# Editing a minibinder against BLOC-1-related complex subunit 7

The target is BLOC-1-related complex subunit 7 from Mandibulata.

Target sequence: MVVSASGASARNLFVESKLRLAERIQFNVNSAGSVARQIIRGSKSNDVLMHTARNFALQEYALENSETNLKRMASLATHLHVQMEALQK

Starting minibinder: SDEELLQKQKDLLEVLEDILEDYSDDEGIVALVSRIYTVIKAQADELQVAINIDKIMNGEPPDDN

In silico complex, binder last:
Amino acid sequence: MVVSASGASARNLFVESKLRLAERIQFNVNSAGSVARQIIRGSKSNDVLMHTARNFALQEYALENSETNLKRMASLATHLHVQMEALQK
Amino acid sequence: SDEELLQKQKDLLEVLEDILEDYSDDEGIVALVSRIYTVIKAQADELQVAINIDKIMNGEPPDDN
Repeated sequence: MVVSASGASARNLFVESKLRLAERIQFNVNSAGSVARQIIRGSKSNDVLMHTARNFALQEYALENSETNLKRMASLATHLHVQMEALQK
Repeated sequence: SDEELLQKQKDLLEVLEDILEDYSDDEGIVALVSRIYTVIKAQADELQVAINIDKIMNGEPPDDN
């Protein structure tokens, strides 16, 4: 009994993962935009630049994990799509 | 919307590219902005993939809503 309720479960996991990604993106866009403005205006605060550098360094590491997870989810979504088509026969 | 957020990322990447070119002799700025660029670019690619997956799972074409 391999019941693929995983279509709904995978969709929920994907929706949660996308929501969290969007939150991180919005934060990073705001932070990077602030740094860009400071550089262009010639107003460089060392504390802000170092805090931003630390945050992006941590996120660089986390991105490797997130990319792998998104690839797994894309593969899962493809498999589920194929399984759904096969079940119709 | 996710497409609006993706466009903001693309606009930001363009600004960061300009900074990398304009400040290419400032090692501190290049190091910081290059790191930011790497993260923003990777997240933009991930968001594009996530948008495409969402459309596939909902049976929508990836180009439109």

All structures here are computed, and every outcome is a prediction drawn from them rather than a measurement.

## Round 1: I53->T + M57->A

On the binder's second helix, I53 lies against target F14 and A74, and M57 against target R11, F14 and A77. With both made smaller, the design ranks about the same, so the starting sequence remains the working design. T53 meets target F14 and A77, while A57 only grazes L80 and M84. Small gains elsewhere, including a hydrogen bond from binder E46 to target S66, may offset the lost packing.

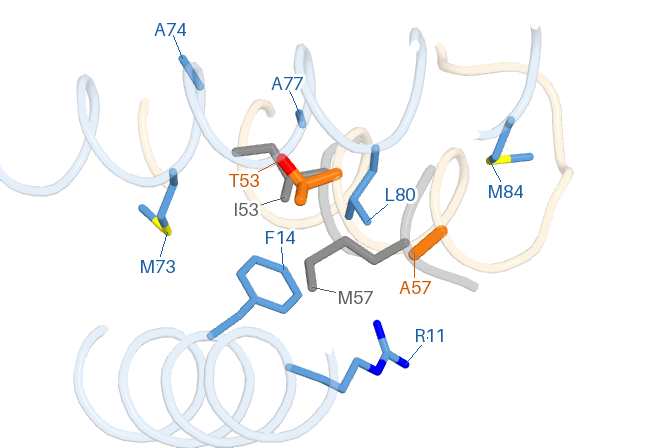
I53->T + M57->A near target F14, A74 and A77, with old side chains gray, new ones orange and target residues blue. Each close-up shows one of several predicted models, with close polar atoms joined by dashes; the text follows the consensus of the predictions, so the two can differ.

## Round 2: L32->A + I53->V

Binder L32, early in helix 2, touches target L49 and A53, while I53 touches F14 and A74. The calculation sees no real difference, and neither edit is kept. A32 still reaches target L49, and V53 meets F14 and A77. Both sites seem to tolerate a smaller nonpolar residue.

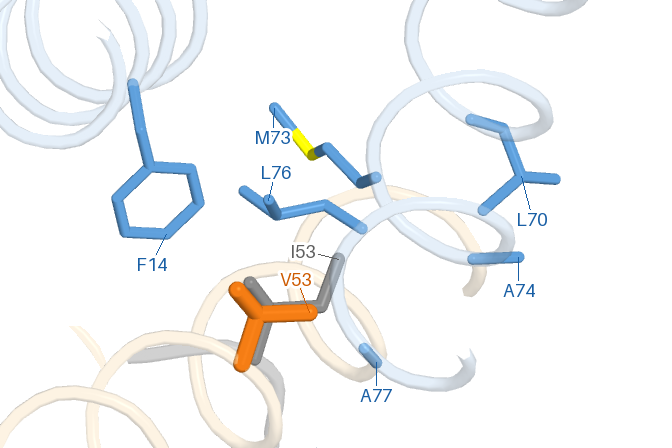
I53->V beside target F14, A74 and A77.

## Round 3: V33->I + I36->V

In helix 2, V33 only brushes target I39, and I36 rests on target A32, V35 and F56. The variant comes out level in the prediction and is set aside. I33 now sits against target I39, but V36 lets go of V35, so adding a carbon at one site and removing one at the other may simply cancel.

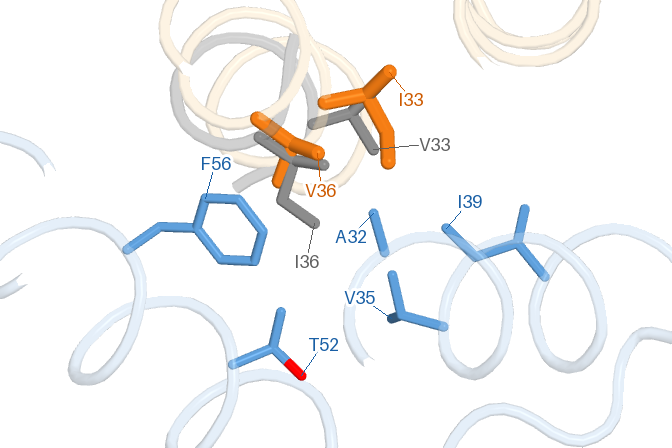
V33->I + I36->V among target A32, V35, I39 and F56.

## Round 4: A50->Y + I53->L

Binder A50 offers just a methyl group to target F14 and K18, and I53, a turn further along, touches F14 and A74. This pair is predicted to boost binding and becomes the working design.

Y50 spreads across target F14, S17, K18, L21, L70 and M73, with hydrogen bonds to S17 and N69. L53 adds target A77 to its contacts. Tyrosine plausibly suits this site because its ring covers a largely nonpolar surface while its hydroxyl finds polar partners. Because the edits arrive together, their shares of the gain are unknown.

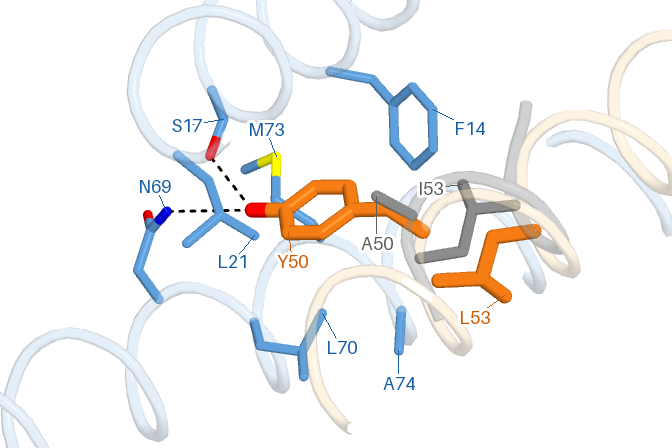
A50->Y + I53->L with target F14, S17, L21, N69, L70 and M73.

## Round 5: L53->I + I56->M

L53 contacts target F14, A74 and A77, and I56, near the end of helix 2, contacts target H81. The variant ranks worse and is dropped. I53 loses target A74, M56 hardly reaches H81, and binder M57 slips off A77. Isoleucine branches closer to the backbone than leucine and may fit less well here, though either edit could be responsible.

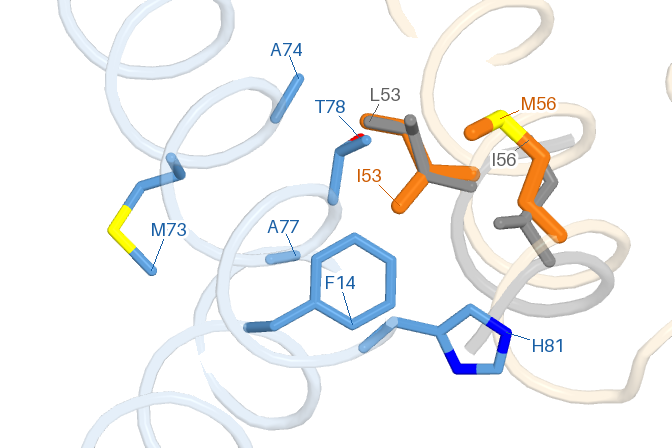
L53->I + I56->M near target F14, A74, A77 and H81.

## Round 6: R35->V + D54->Y

Both helix 2 residues form salt bridges. R35 pairs with target E60 while lying along F56 and A57, and D54 pairs with target R11 and K18 while touching F14. The result is expected to be a weaker binder, so the working design stands. V35 retains only target F56, and Y54 merely skims F14. Losing the charge pairs is the likely cost.

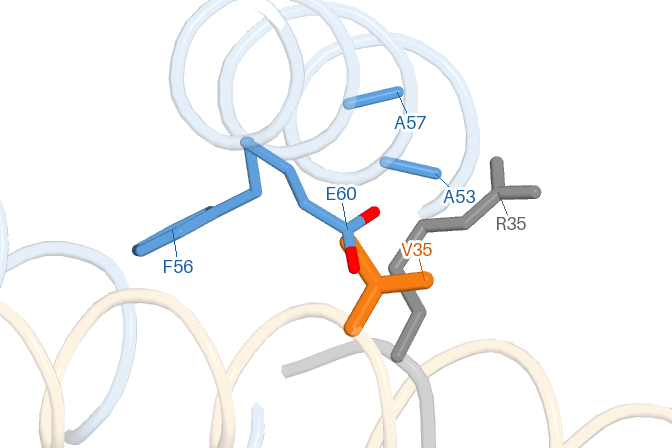
R35->V facing target F56, A57 and E60.

## Round 7: R35->L + D54->Y

Again the edits replace R35, the partner of target E60, and D54, the partner of target R11 and K18. This version is also disfavored by the calculation and discarded. L35 fits against target A53, F56, A57 and E60, but Y54 finds no lasting contact. Broader nonpolar packing apparently cannot make up for the salt bridges. Since both rounds include Y54, the value of R35 alone stays uncertain.

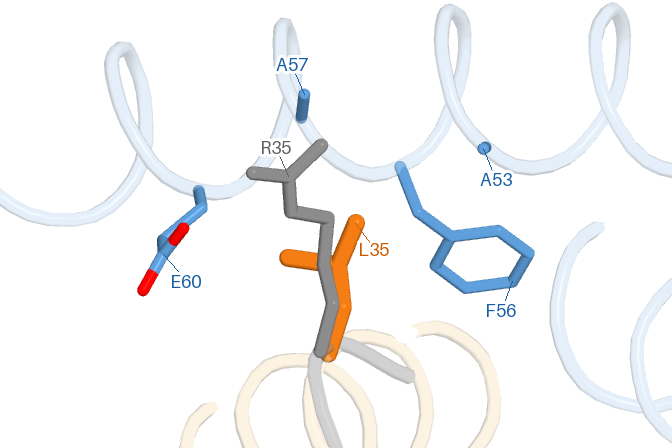
R35->L against target A53, F56, A57 and E60.

## Round 8: L53->I + D64->N

L53 sits against target F14, A74 and A77, whereas D64, in the binder's tail, has no steady partner. The pair comes out behind in the prediction and is not kept. N64 is equally detached, and I53 misses target A77. Binder Y50 also loses target M73, and M57 loses A77. Together with round 5, this suggests that leucine suits position 53 better than isoleucine when Y50 is present.

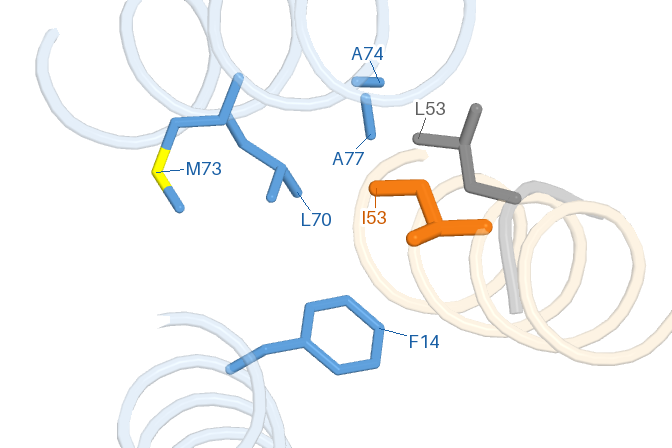
L53->I among target F14, M73, A74 and A77.

## Round 9: V15->F + L47->W

V15 in helix 1 has slight contact with target A36 and I40, and L47 in helix 2 leans on target I25. The two aromatics are predicted to diminish binding, leaving the working design unchanged. F15 does engage target A36 and I40, and W47 covers K18, L21, A22 and I25. Those gains do not explain the decline, although binder L5 losing target Q26, and V39 losing Q59, might reflect crowding.

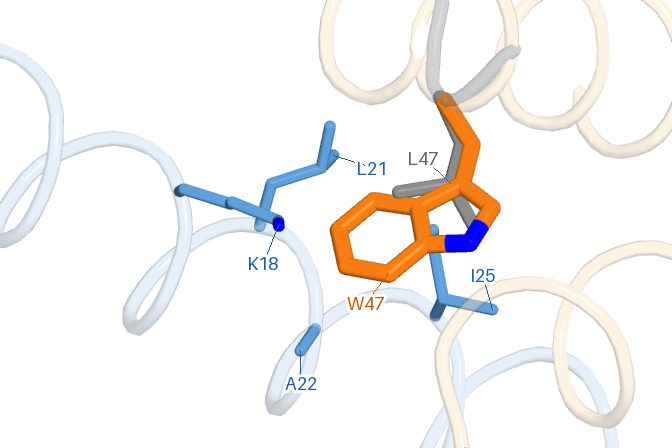
L47->W over target K18, L21, A22 and I25.

## Round 10: V39->Q + A42->L

Midway along helix 2, V39 touches target F56, Q59 and E60, and A42 touches target L63. The variant ranks far worse and is dropped. Q39 hydrogen bonds to the backbone of target F56, but L42 has no stable contact, and binder R35 comes away from F56 and A57. The helices may approach too closely here to accommodate longer side chains.

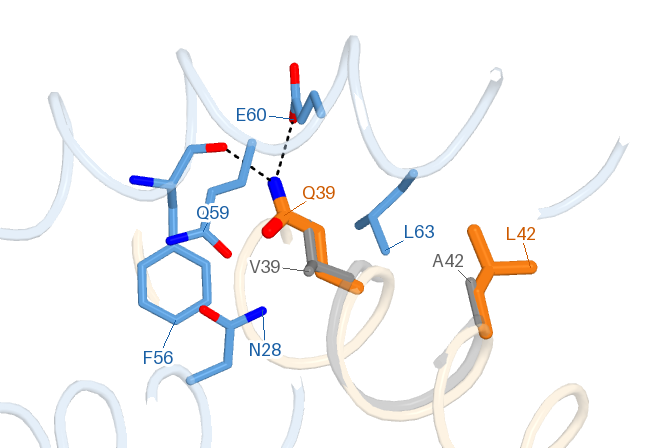
V39->Q + A42->L near target F56, Q59, E60 and L63.

## Round 11: K8->L + R35->F

K8 in helix 1 just grazes target Q26, while R35 lies along target F56 and A57 and pairs with E60. The calculation strongly disfavors this variant, and it is not kept. The binder cannot be placed reliably, so there are no new contacts to interpret. Losing the charge at 35 may contribute, as in rounds 6 and 7, but L8 cannot be ruled out.

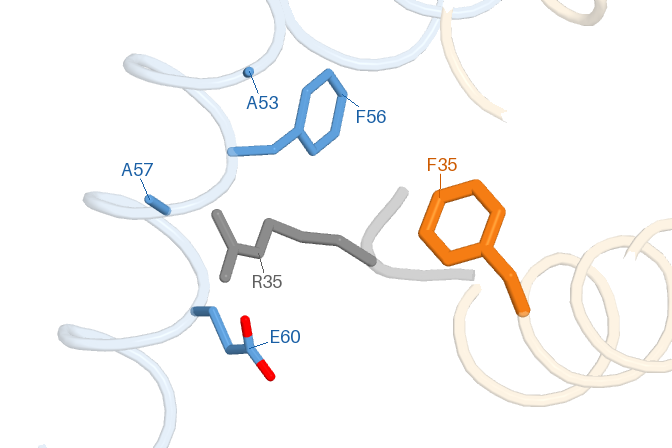
R35->F, laid onto the earlier design's pose, near target F56, A57 and E60.

## Round 12: D2->Q + Q9->E

In helix 1, D2 forms a salt bridge with target K18, and Q9 rests on target I25. The variant is expected to be a stronger binder, and both edits enter the working design. Q2 still touches K18 without the salt bridge, and E9 still touches I25. The contacts offer no explanation for the gain.

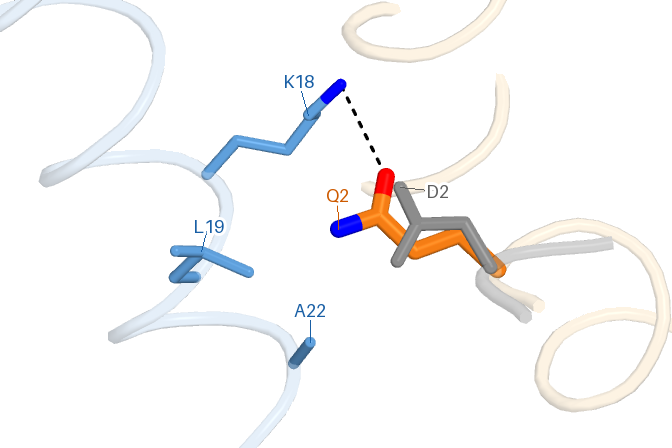
D2->Q beside target K18, L19 and A22.

## Round 13: I29->N + I40->W

I29, at the start of helix 2, contacts target I39, and binder I40 contacts target N28 and F56. This pair falls far behind in the prediction and is discarded. No dependable arrangement of the complex emerges. Asparagine may be too polar for its nonpolar neighbor, tryptophan may be too large for the middle of the interface, or both.

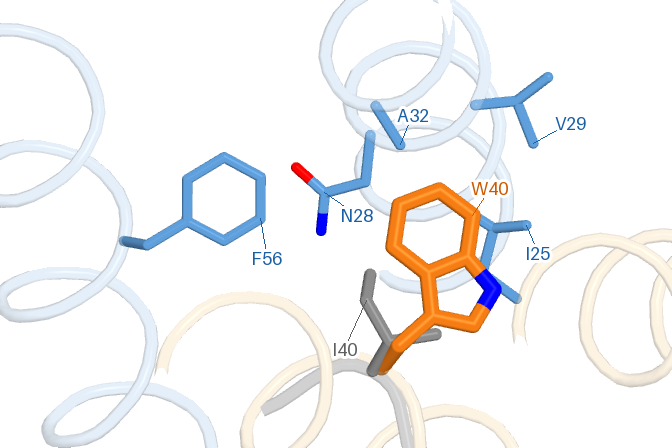
I40->W near target I25, N28, A32 and F56.

## Round 14: E46->Q + I56->M

Binder E46 hydrogen bonds to target S66 and touches L70, while I56 touches target H81 and makes a backbone hydrogen bond to it. The variant comes out ahead in the prediction and becomes the working design.

Q46 stays against target S66 and L70 and hydrogen bonds to E67. M56 keeps the H81 contacts and extends to A77 and T78. A neutral amide can donate a hydrogen bond to a glutamate that another acid would repel, which may explain the gain. Methionine may help too, but it was part of a weaker variant in round 5, so its effect is unresolved.

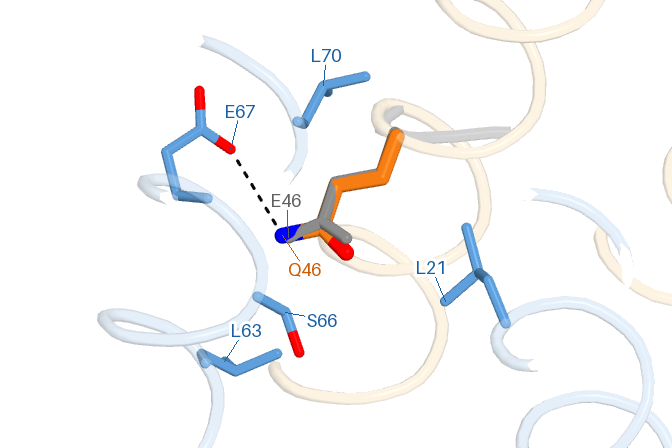
E46->Q beside target S66, E67 and L70.

## Round 15: I29->M + L32->M

Binder I29 meets target I39 and K44, and L32 meets target L49, T52 and A53. Predicted binding is essentially unchanged, so the working design stays. M29 adds target L49, and M32 trades T52 for M50. This patch seems to accept various nonpolar shapes without rewarding extra reach.

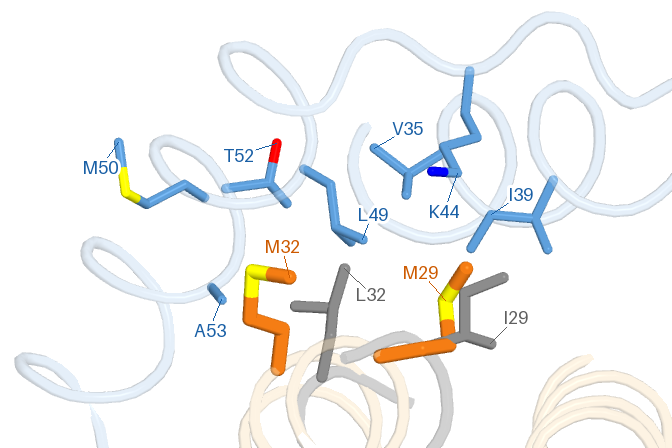
I29->M + L32->M among target I39, K44, L49, M50 and A53.

## Round 16: E9->I + L47->R

E9 and L47, on different binder helices, both touch target I25. The edits are predicted to diminish binding sharply and are dropped. Both new residues still reach I25, but binder Q46 loses its hydrogen bond to target E67, and L5 loses A22. Arginine may be costly on a nonpolar surface near target K18, although losing E9 could matter as well.

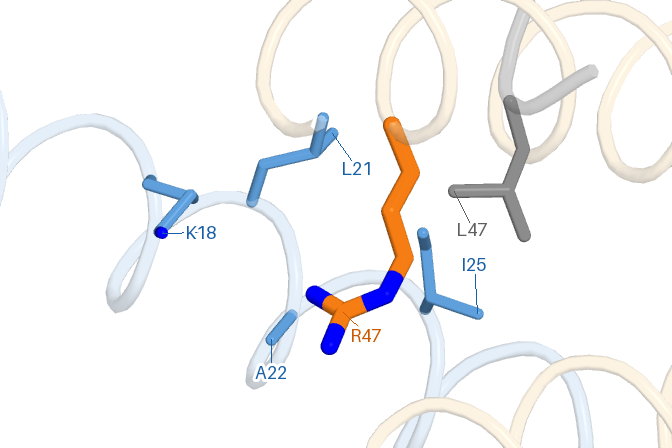
L47->R near target K18, L21, A22 and I25.

## Round 17: Q2->D + Y23->H

Q2 touches target K18, and Y23, late in helix 1, lies on target I39 and hydrogen bonds to its backbone. The ranking hardly moves, and neither edit is carried forward. D2 restores the salt bridge to K18, while H23 keeps the I39 contact without the hydrogen bond. Either the effects cancel or neither interaction matters much.

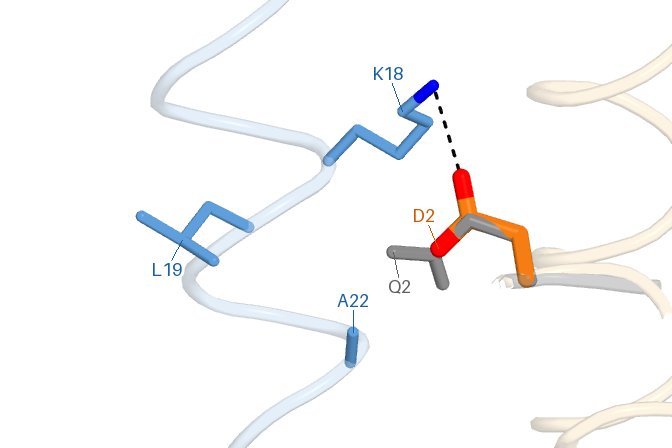
Q2->D beside target K18, L19 and A22.

## Round 18: Q2->D + Q46->R

Q2 contacts target K18, while Q46 touches target S66 and L70 and hydrogen bonds to E67. This variant is expected to be a much weaker binder and is set aside. D2 again pairs with K18. R46 hydrogen bonds to target S66 and the L63 backbone but forms no salt bridge with E67, and binder V39, A42 and Y50 all lose contacts. Since D2 was tolerated in round 17, arginine is the likelier cause, perhaps because its length disturbs the neighboring packing.

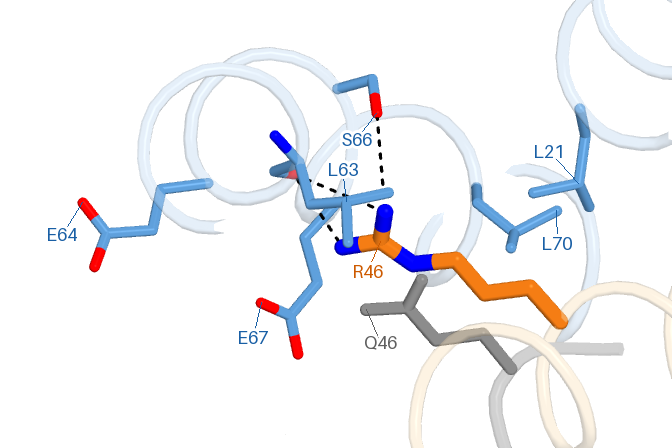
Q46->R among target L63, S66, E67 and L70.

## Round 19: L5->V + Y50->V

L5 in helix 1 covers target A22, I25 and Q26. Y50 spans target F14, S17, K18, L21, L70 and M73 and hydrogen bonds to S17. With both changed to valine, the design ranks far worse, and the edits are not kept. V5 scarcely reaches target I25, and V50 retains only K18, L21 and M73. Valine is probably too short at one or both sites.

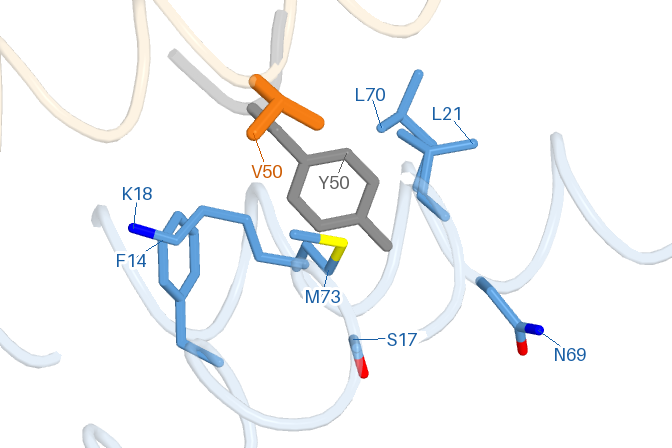
Y50->V near target F14, S17, K18, L21, L70 and M73.

## The final design

The best design overall comes from round 14 and carries D2->Q + Q9->E + E46->Q + A50->Y + I53->L + I56->M. It ranks far better than the start, and its interface is predicted with confidence.

Final sequence: SQEELLQKEKDLLEVLEDILEDYSDDEGIVALVSRIYTVIKAQADQLQVYINLDKMMNGEPPDDN

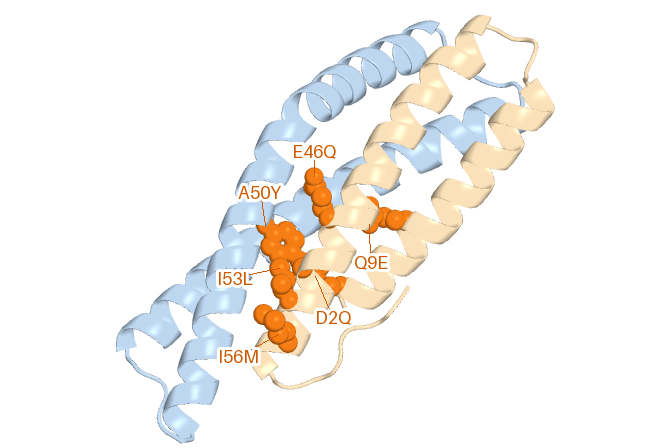
The whole final complex, with the target pale blue, the binder pale orange and the side chains that differ from the start as orange spheres.

## What this target wants from a binder

The predictions favor thorough coverage of the target surface around F14, L21, L70, M73 and A77. Tyrosine at binder position 50 supplies a broad ring and a hydrogen bond to target S17, with leucine preferred to isoleucine at 53. Nearby, they favor glutamine at 46, facing target E67, together with methionine at 56, reaching toward H81.

Along the rest of the interface, the favored design keeps leucines at binder positions 5 and 47 against target I25, and compact V39, A42 and I40 in the middle. Binder R35 pairs with target E60, and D54 with target K18. Positions 29, 32 and 36 tolerate some variation among nonpolar residues. Q2 and E9 are favored as a pair, for reasons the contacts leave open.

The calculations argue against giving up the charges at 35 and 54, placing arginine at 46 or 47, enlarging the central residues, or shrinking 5 and 50 to valine. Each warning rests on paired edits, so blame on any one residue is an inference. Extra contacts alone do not reliably improve predicted binding, and larger side chains often come with lost contacts elsewhere.